# Fitting a minibinder to a DUF2147 surface

A protein surface that mixes exposed hydrophobic groups with charges sets a binder two tasks: to shield the nonpolar side chains from water, and to leave the charged ones either solvated or paired. The target here, a DUF2147 domain-containing protein from Halieaceae, presents such a surface across its strands and loops.

Target sequence: MRKLVSILLLSTLAPTAPAASADGIWRTEANADNAFLEVTVGPCESDNSKTCGVITRALTEDGVADDYPHLGRVMIADMKDKGDGEYAGGRIWDPERDKEFKSTMVRSGNKLTVEGCVAFLCDGQTWTLVE

Starting minibinder, 94 residues: NELKEKYIIEKLLARIAKALIKILKSPYSDEEKEELFKKAYKKVKKALKKKLKGKSDEEIEEIVEELKEMQKKEHRKEIREYFKKNFYNNFYFQ

Modelled complex:
């Protein structure tokens, strides 16, 4: 009987960067149609002392959406690393509304809470680490 | 004492709640709303210093931060609805 199922455990090892760094590839929360983005977070191209996030993939129930119009756009801009996984002083761009908000984000383990803010009133999403 | 202090804080909480939602729903830009929130809380801090004379500056700041947290919790639905309409409607659209 050849029912030896070789289960390939695709272990995506999370980066072992310092626990405070938000660098990595992050999966946004899915919308009602189960579509979501992958955002690659790392040093800003224009200022390596700041942290940015670029839309690098869009995913739907039908797979990767190579025709997503905002691939390559900066979604998270100019975050300052405040230590302990906390980032502030940046901006986040809403692709749907073409609107920016002041933004904060906080990494805790494999979660990244990304929020838009008006003053101290904030809301947003919790993203999960891809790699 | 403690009852008078609690009453003062509760009155300020009610006033801030009205201001918070009014500002958030206003037609002003986000930068203008931020300035209005700063001005509102500057007035709250000033009122707390006058009404709670025995509190240090650090204690007053703690009370102000607590009021902000209570407002976030009490009005979570209204805040979420604002951001859902203006920001949070999922970052992926077709």
């Amino acid at each position: 009987m050849r029912k030896l199922v070789s289960i390939l455990l695709l272990s995506t090892l999370a980066p072992t960067a310092p626990a405070a760094s938000a660098d990595g590839i992050w999966r946004t929360e899915a919308n009602a149609d189960n579509a979501f983005l992958e955002v690659t977070v790392g040093p800003c191209e224009s200022d390596n002392s700041k942290t940015c996030g670029v839309i690098t993939r869009a995913l739907t129930e039908d797979g990767v959406a190579d025709d997503y119009p905002h691939l390559g756009r900066v979604m998270i801009a100019d975050m300052k690393d405040k230590g302990d996984g906390e980032y502030a002083g940046g901006r986040i761009w809403d692709p749907e509304r073409d609107k920016e908000f002041k933004s904060t984000m906080v990494r805790s383990g494999n979660k990244l809470t990304v929020e838009g803010c008006v003053a101290f009133l904030c809301d947003g999403q919790t993203w999960t680490l891809v790699e | 004492n403690e009852l008078k202090e609690k009453y003062i804080i509760e009155k300020l909480l009610a006033r801030i709640a009205k201001a918070l939602i009014k500002i958030l729903k206003s037609p002003y830009s986000d930068e203008e709303k931020e300035e209005l929130f700063k001005k509102a809380y500057k007035k709250v801090k000033k009122a707390l210093k006058k009404k709670l004379k025995g509190k240090s500056d650090e204690e007053i700041e703690e009370i102000v931060e607590e009021l902000k947290e209570m407002q976030k919790k009490e009005h979570r639905k209204e805040i979420r609805e604002y951001f859902k309409k203006n920001f949070y409607n999922n970052f992926y659209f077709q």

The binder's three helices gather around target residues V118, A119, F120 and L121, while its C-terminal loop extends toward target I92, W127 and Y68. The target's charges at this site include E96, R97, K102 and D123. All structures and changes in binding come from computation, with nothing measured in the laboratory.

## 1. F87V

Replacing F87, just beyond the binder's third helix, with valine sharply decreases predicted affinity. The phenyl ring lies against target I92, D94, F101, E115 and G116, whereas the mutant cannot be placed reliably. A short, β-branched side chain probably fails to span this patch.

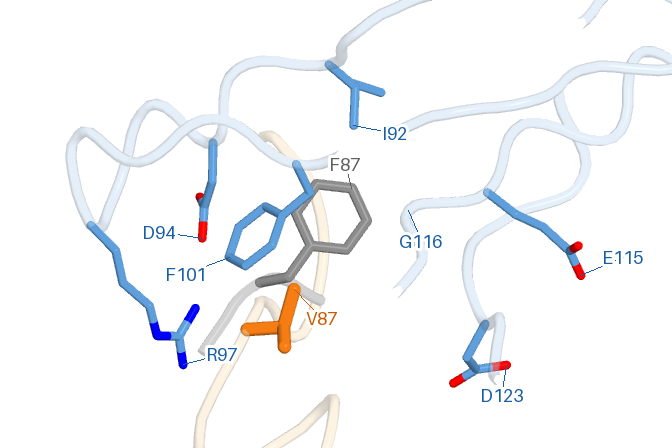
F87V beside target I92, F101 and G116, with the old side chain in gray, the new one in orange and target residues in blue. Only one of the repeated predictions is pictured each time, with dashes for its possible hydrogen bonds; the text counts only contacts that most of the models share.

## 2. F83H

The F83H mutant, altered in helix 3, is predicted to bind far more weakly. Binder F83 covers target F101, G116 to V118 and L121 to D123. Histidine yields no dependable model of the complex, and its smaller, more polar ring may be a poor cover for this largely nonpolar surface.

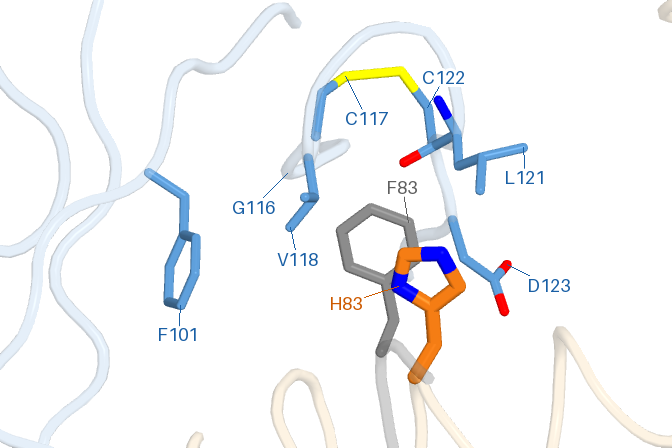
F83H with target F101, V118, L121 and C122.

## 3. F87I

With F87I in the binder's loop, predicted affinity is lower. The binding mode becomes uncertain, so nothing can be said about what takes the ring's place against target I92 and F101. The loss is milder than with valine, suggesting that an extra carbon helps without making up for the ring.

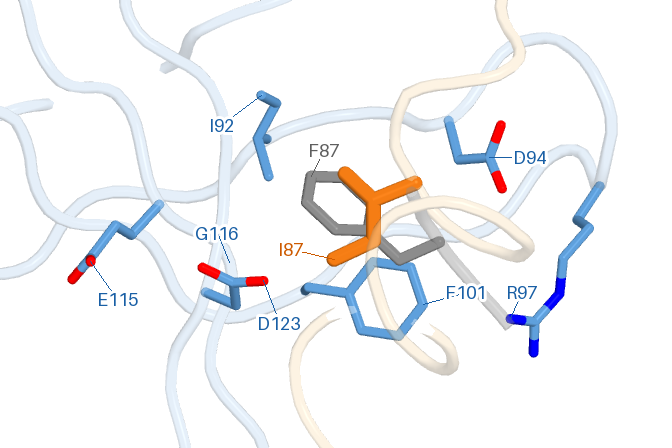
F87I near target I92, F101 and E115.

## 4. F87K

F87K, at the same loop position, is predicted to be damaging. Lysine only grazes target D94, E96 and R97, and the binder shifts. Its Y88 and F93 reach target F101 and A35, respectively, while its K33 and F37 leave target V118 and its Y88 leaves target Q125. Lysine has length, but its charge seems unsuited to the patch that phenylalanine covers.

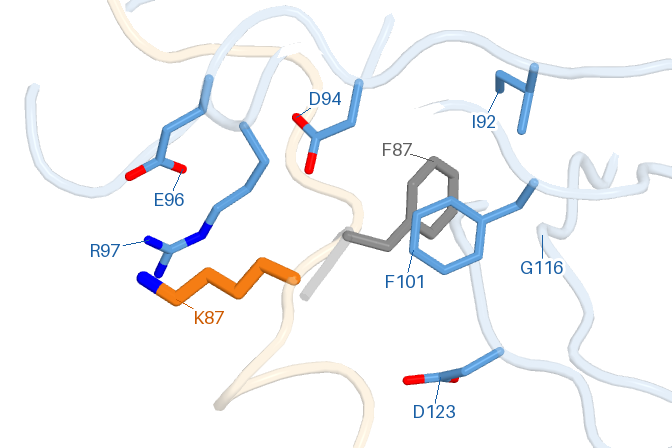
F87K with target D94, E96, R97 and F101.

## 5. Y92N

Near the binder's C-terminus, Y92N leaves predicted affinity about the same. Tyrosine rests on target A35, L37, A58, T60 and Y68. Asparagine gives up that packing, but backbone hydrogen bonds appear from binder N92 to target E96 and from binder F91 to target N31. These may compensate, though the replacement is not kept.

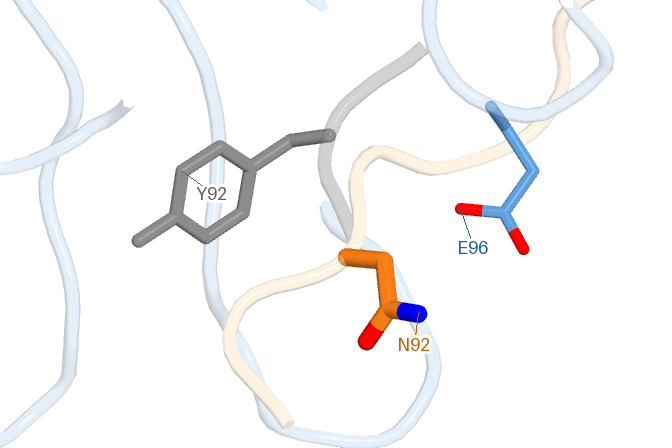
Y92N and target E96, with the old binder superimposed on the new pose.

## 6. F37Y

The helix 2 replacement F37Y is predicted to be tolerated, without gain. Both rings contact target V118, A119 and L121, so the added hydroxyl appears neither to obstruct nor to contribute. The binder retains F37.

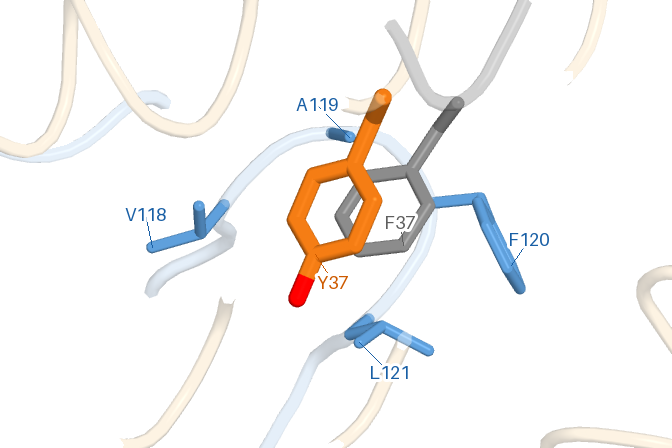
F37Y alongside target V118 to L121.

## 7. F91Y+Y92I

Together, the loop replacements F91Y+Y92I make little difference to predicted affinity. Binder F91 originally meets target M75, I92, Q125 and W127, and binder Y92 the patch around target L37 and Y68. Neither new residue holds a consistent contact. The contacts do not explain why this loss costs so little.

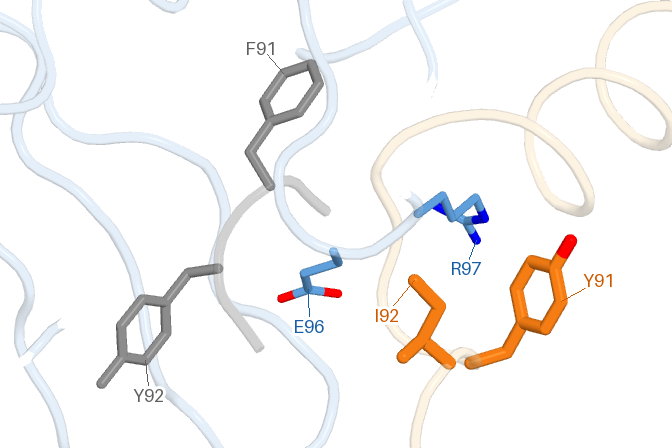
F91Y+Y92I near target E96 and R97, with the old binder superimposed on the new pose.

## 8. K84Y+F87I

Predicted affinity decreases with K84Y+F87I, which alters both helix 3 and the loop. In the starting design, the backbone of binder K84 hydrogen-bonds to target R97 and binder F87 lies against target F101; the mutant has no trustworthy placement. F87I alone is similarly damaging, so K84Y offers no evident rescue, and its own effect is unresolved.

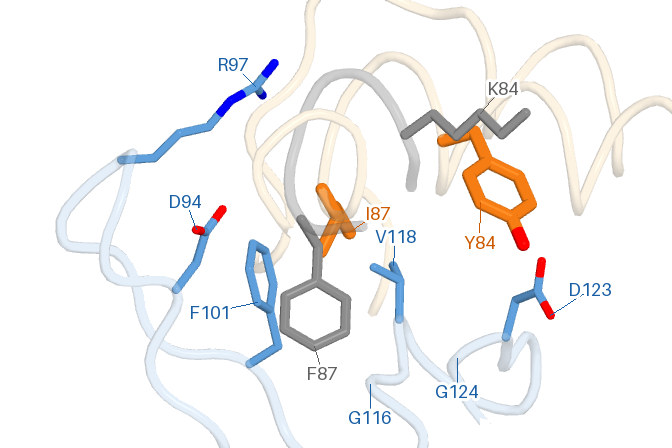
K84Y+F87I with target D94, R97 and F101.

## 9. F91I

The loop mutant F91I is predicted to bind about as tightly as the best design so far. Isoleucine abandons the ring's contacts with target M75, I92, Q125 and W127 and merely brushes target E96. As in mutant 7, the packing at binder position 91 seems dispensable.

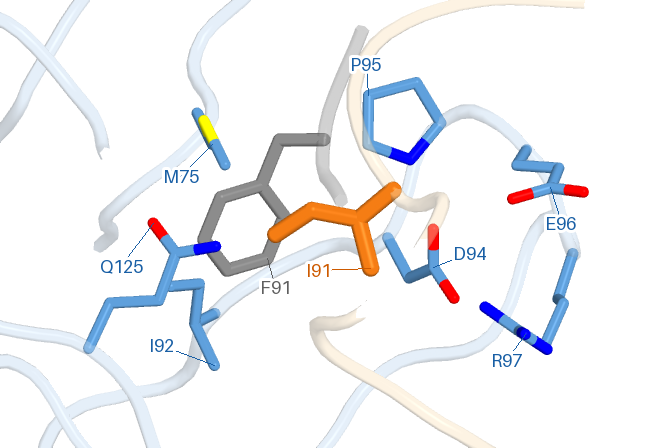
F91I among target M75, I92, E96 and Q125.

## 10. F87M

F87M, at the start of the loop, is predicted to be tolerated, with essentially no change. Methionine keeps contact with target F101 and G116 but not I92, D94 or E115. Set beside valine, isoleucine and lysine, it suggests that this position needs nonpolar reach, perhaps without β-branching, more than it needs aromaticity. The binder keeps F87.

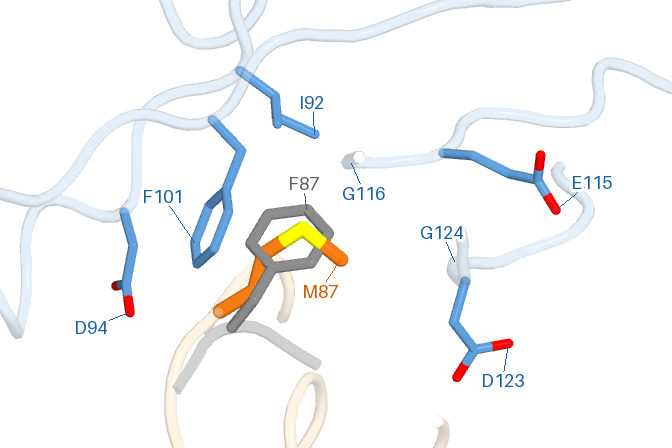
F87M beside target I92, F101 and G116.

## 11. Y88P

Introducing Y88P into the loop greatly lowers predicted affinity. Tyrosine lies along target G124 and Q125 and hydrogen-bonds to the backbone of G124, while the mutant cannot be positioned with confidence. Proline removes the phenol and the backbone NH and also restricts the chain, any of which could account for the loss.

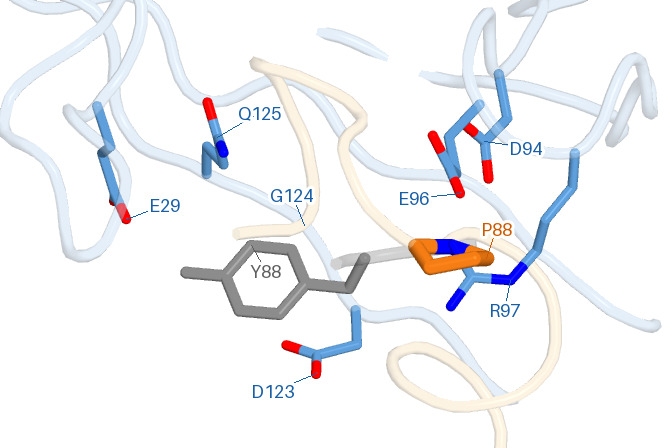
Y88P near target D123, G124 and Q125, with the mutant superimposed on the earlier design's pose.

## 12. L24F

Predicted affinity holds roughly steady with L24F in helix 1. Either side chain touches target L121, although binder F37 loses contact with target V118 in the mutant. The extra bulk brings no apparent benefit, and the starting sequence is still the best design so far.

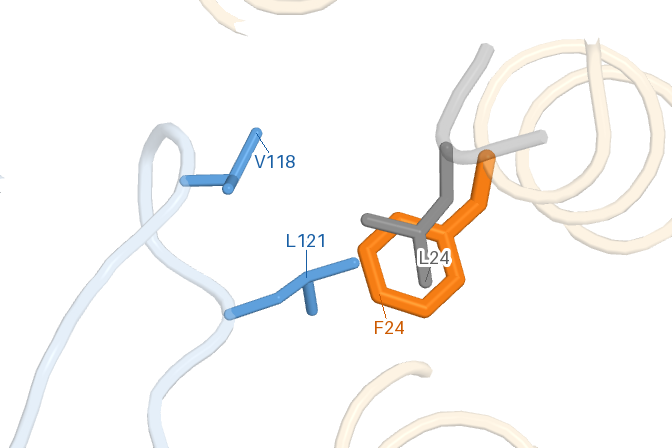
L24F with target V118 and L121.

## 13. E34D

With E34D in helix 2, predicted affinity increases. Aspartate preserves the salt bridge to target K102 and exchanges packing against target A119 for a hydrogen bond to its backbone. Elsewhere, backbone hydrogen bonds form from binder N86 to target R97 and from binder F93 to target Y68 and H70, while binder F37 leaves target V118. The shorter acid may let the binder seat more favorably. E34D is carried forward.

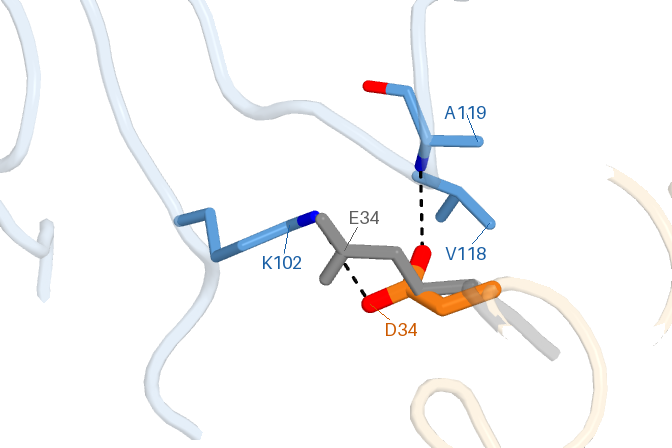
E34D beside target K102, V118 and A119.

## 14. N89K

Added to the E34D design, the loop replacement N89K is predicted to be damaging. Asparagine hydrogen-bonds to target R97, whereas lysine only skims target G124 and Q125. Hydrogen bonds from binder N90 and Y92 to target N31, and from binder F91 to target Y68, also disappear. Repulsion between lysine and the target's arginine plausibly unsettles the loop.

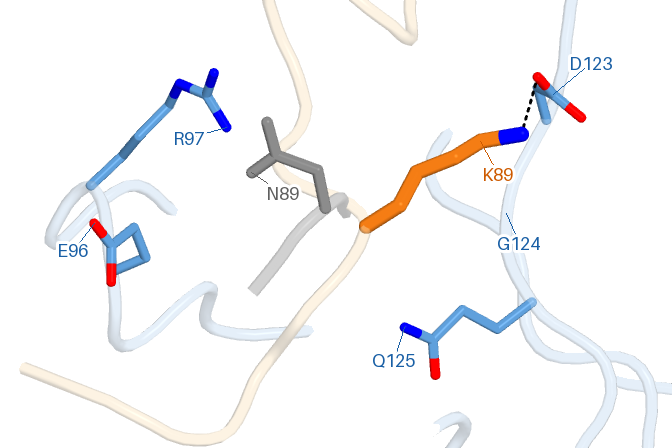
N89K with target R97, G124 and Q125.

## 15. N89D

The N89D mutant, at the same loop position, is predicted to bind more tightly than the best design so far. In place of the hydrogen bond to target R97, aspartate makes only glancing contact with target N31 and R97, and binder F93 loses its backbone bond to target H70. These contacts do not explain the gain, though attraction to the arginine would fit the opposite effects of aspartate and lysine. N89D is retained alongside E34D.

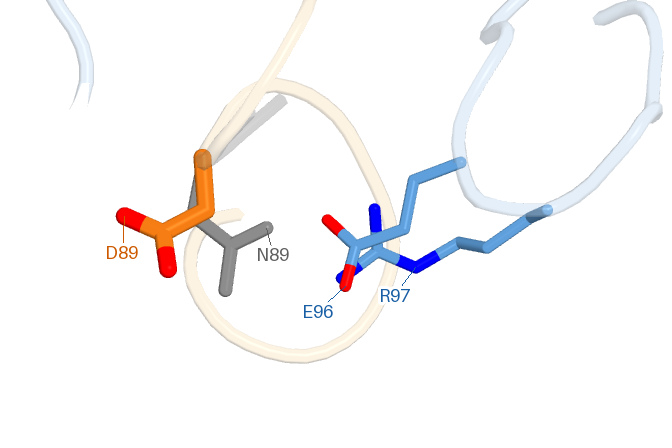
N89D near target E96 and R97.

## 16. I79L

Predicted affinity is much lower after I79L in helix 3. Isoleucine sits against target L121, and the mutant gives no reliable arrangement to compare. Because the two side chains are isomers, shape is a likelier cause than hydrophobicity, but the original contact hardly explains so large an effect. The binder keeps I79.

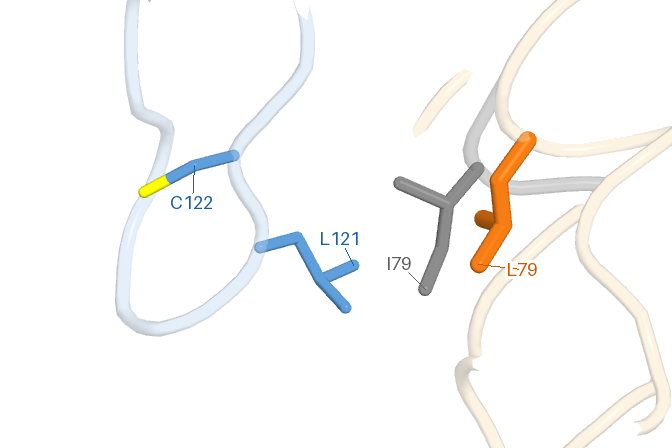
I79L beside target L121 and C122.

## 17. L20I+Y92F

The pair L20I+Y92F, in helix 1 and the loop, is predicted to be advantageous. Binder I20 touches target F120, as leucine does. Binder F92 preserves the tyrosine's contacts with target A35, F36, A58, T60 and Y68, including the backbone hydrogen bond to Y68, and adds target L37. Losing the hydroxyl may suit this mostly nonpolar patch, but neither replacement is tested alone, so neither can take the credit. Both are carried forward.

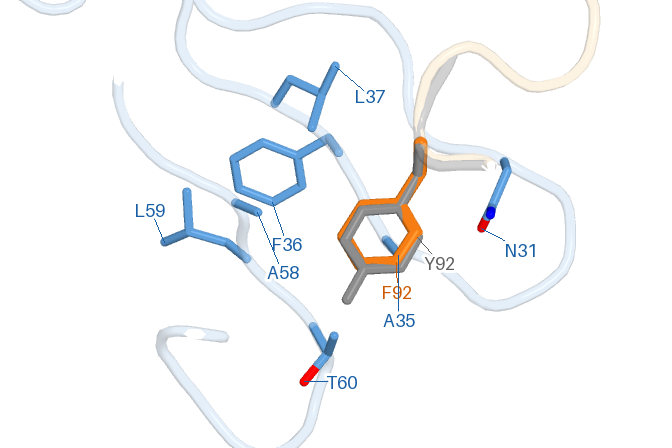
Y92F among target A35, F36, L37, A58 and T60.

## 18. K72Q+Y88P

With K72Q+Y88P, in helix 3 and the loop, predicted affinity decreases steeply. Binder K72 rests on target F120, whereas glutamine hydrogen-bonds to the backbone of target F120 and C122 and touches target L121 and C122. Proline trades the tyrosine's packing and hydrogen bonds along target D123 to Q125 for a backbone bond to target R97.

The binder also moves. Its F87 gains target K99 and V118 and its N90 bonds to target D94, but its L24 and K33 leave target V118 and its D30 loses a salt bridge to target K99. Y88P is the likelier cause, given mutant 11, although K72Q is not isolated. Neither is kept.

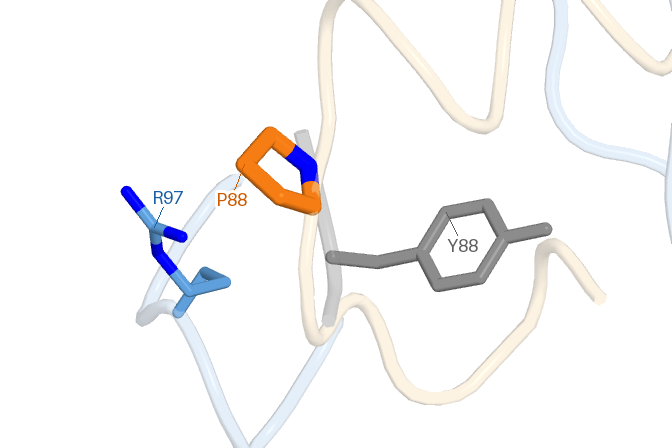
Y88P and target R97, with the old binder superimposed on the new pose.

## The resulting design and the target's preferences

The best design overall is mutant 17, which carries L20I+E34D+N89D+Y92F and is predicted to bind far more tightly than the start.

Final sequence: NELKEKYIIEKLLARIAKAIIKILKSPYSDEEKDELFKKAYKKVKKALKKKLKGKSDEEIEEIVEELKEMQKKEHRKEIREYFKKNFYDNFFFQ

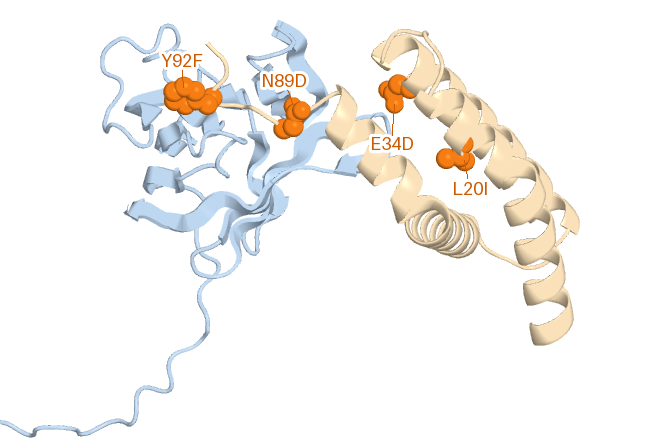
The final complex, with the target in pale blue, the binder in pale orange and the side chains that differ from the start as orange spheres.

The predictions favor an interface carried by binder positions 79, 83, 87 and 88. They prefer isoleucine at 79 against target L121, phenylalanine at 83 over target V118 and its neighbors, phenylalanine or methionine at 87 against target F101 and G116, and tyrosine at 88 along target D123 to Q125. Only position 87 is sampled broadly, so other residues may serve at the rest.

Around this core, the predictions favor aspartate at binder positions 34 and 89, which in the final model form salt bridges with target K102 and R97, respectively, although target E96 lies close to binder D89. Binder I20 and F92 are favored as a pair, and positions 24, 37, 91 and 92 tolerate the alternatives tried. The choices to avoid in the binder, on these predictions, are leucine at 79, histidine at 83, β-branched residues or lysine at 87, proline at 88 and lysine at 89.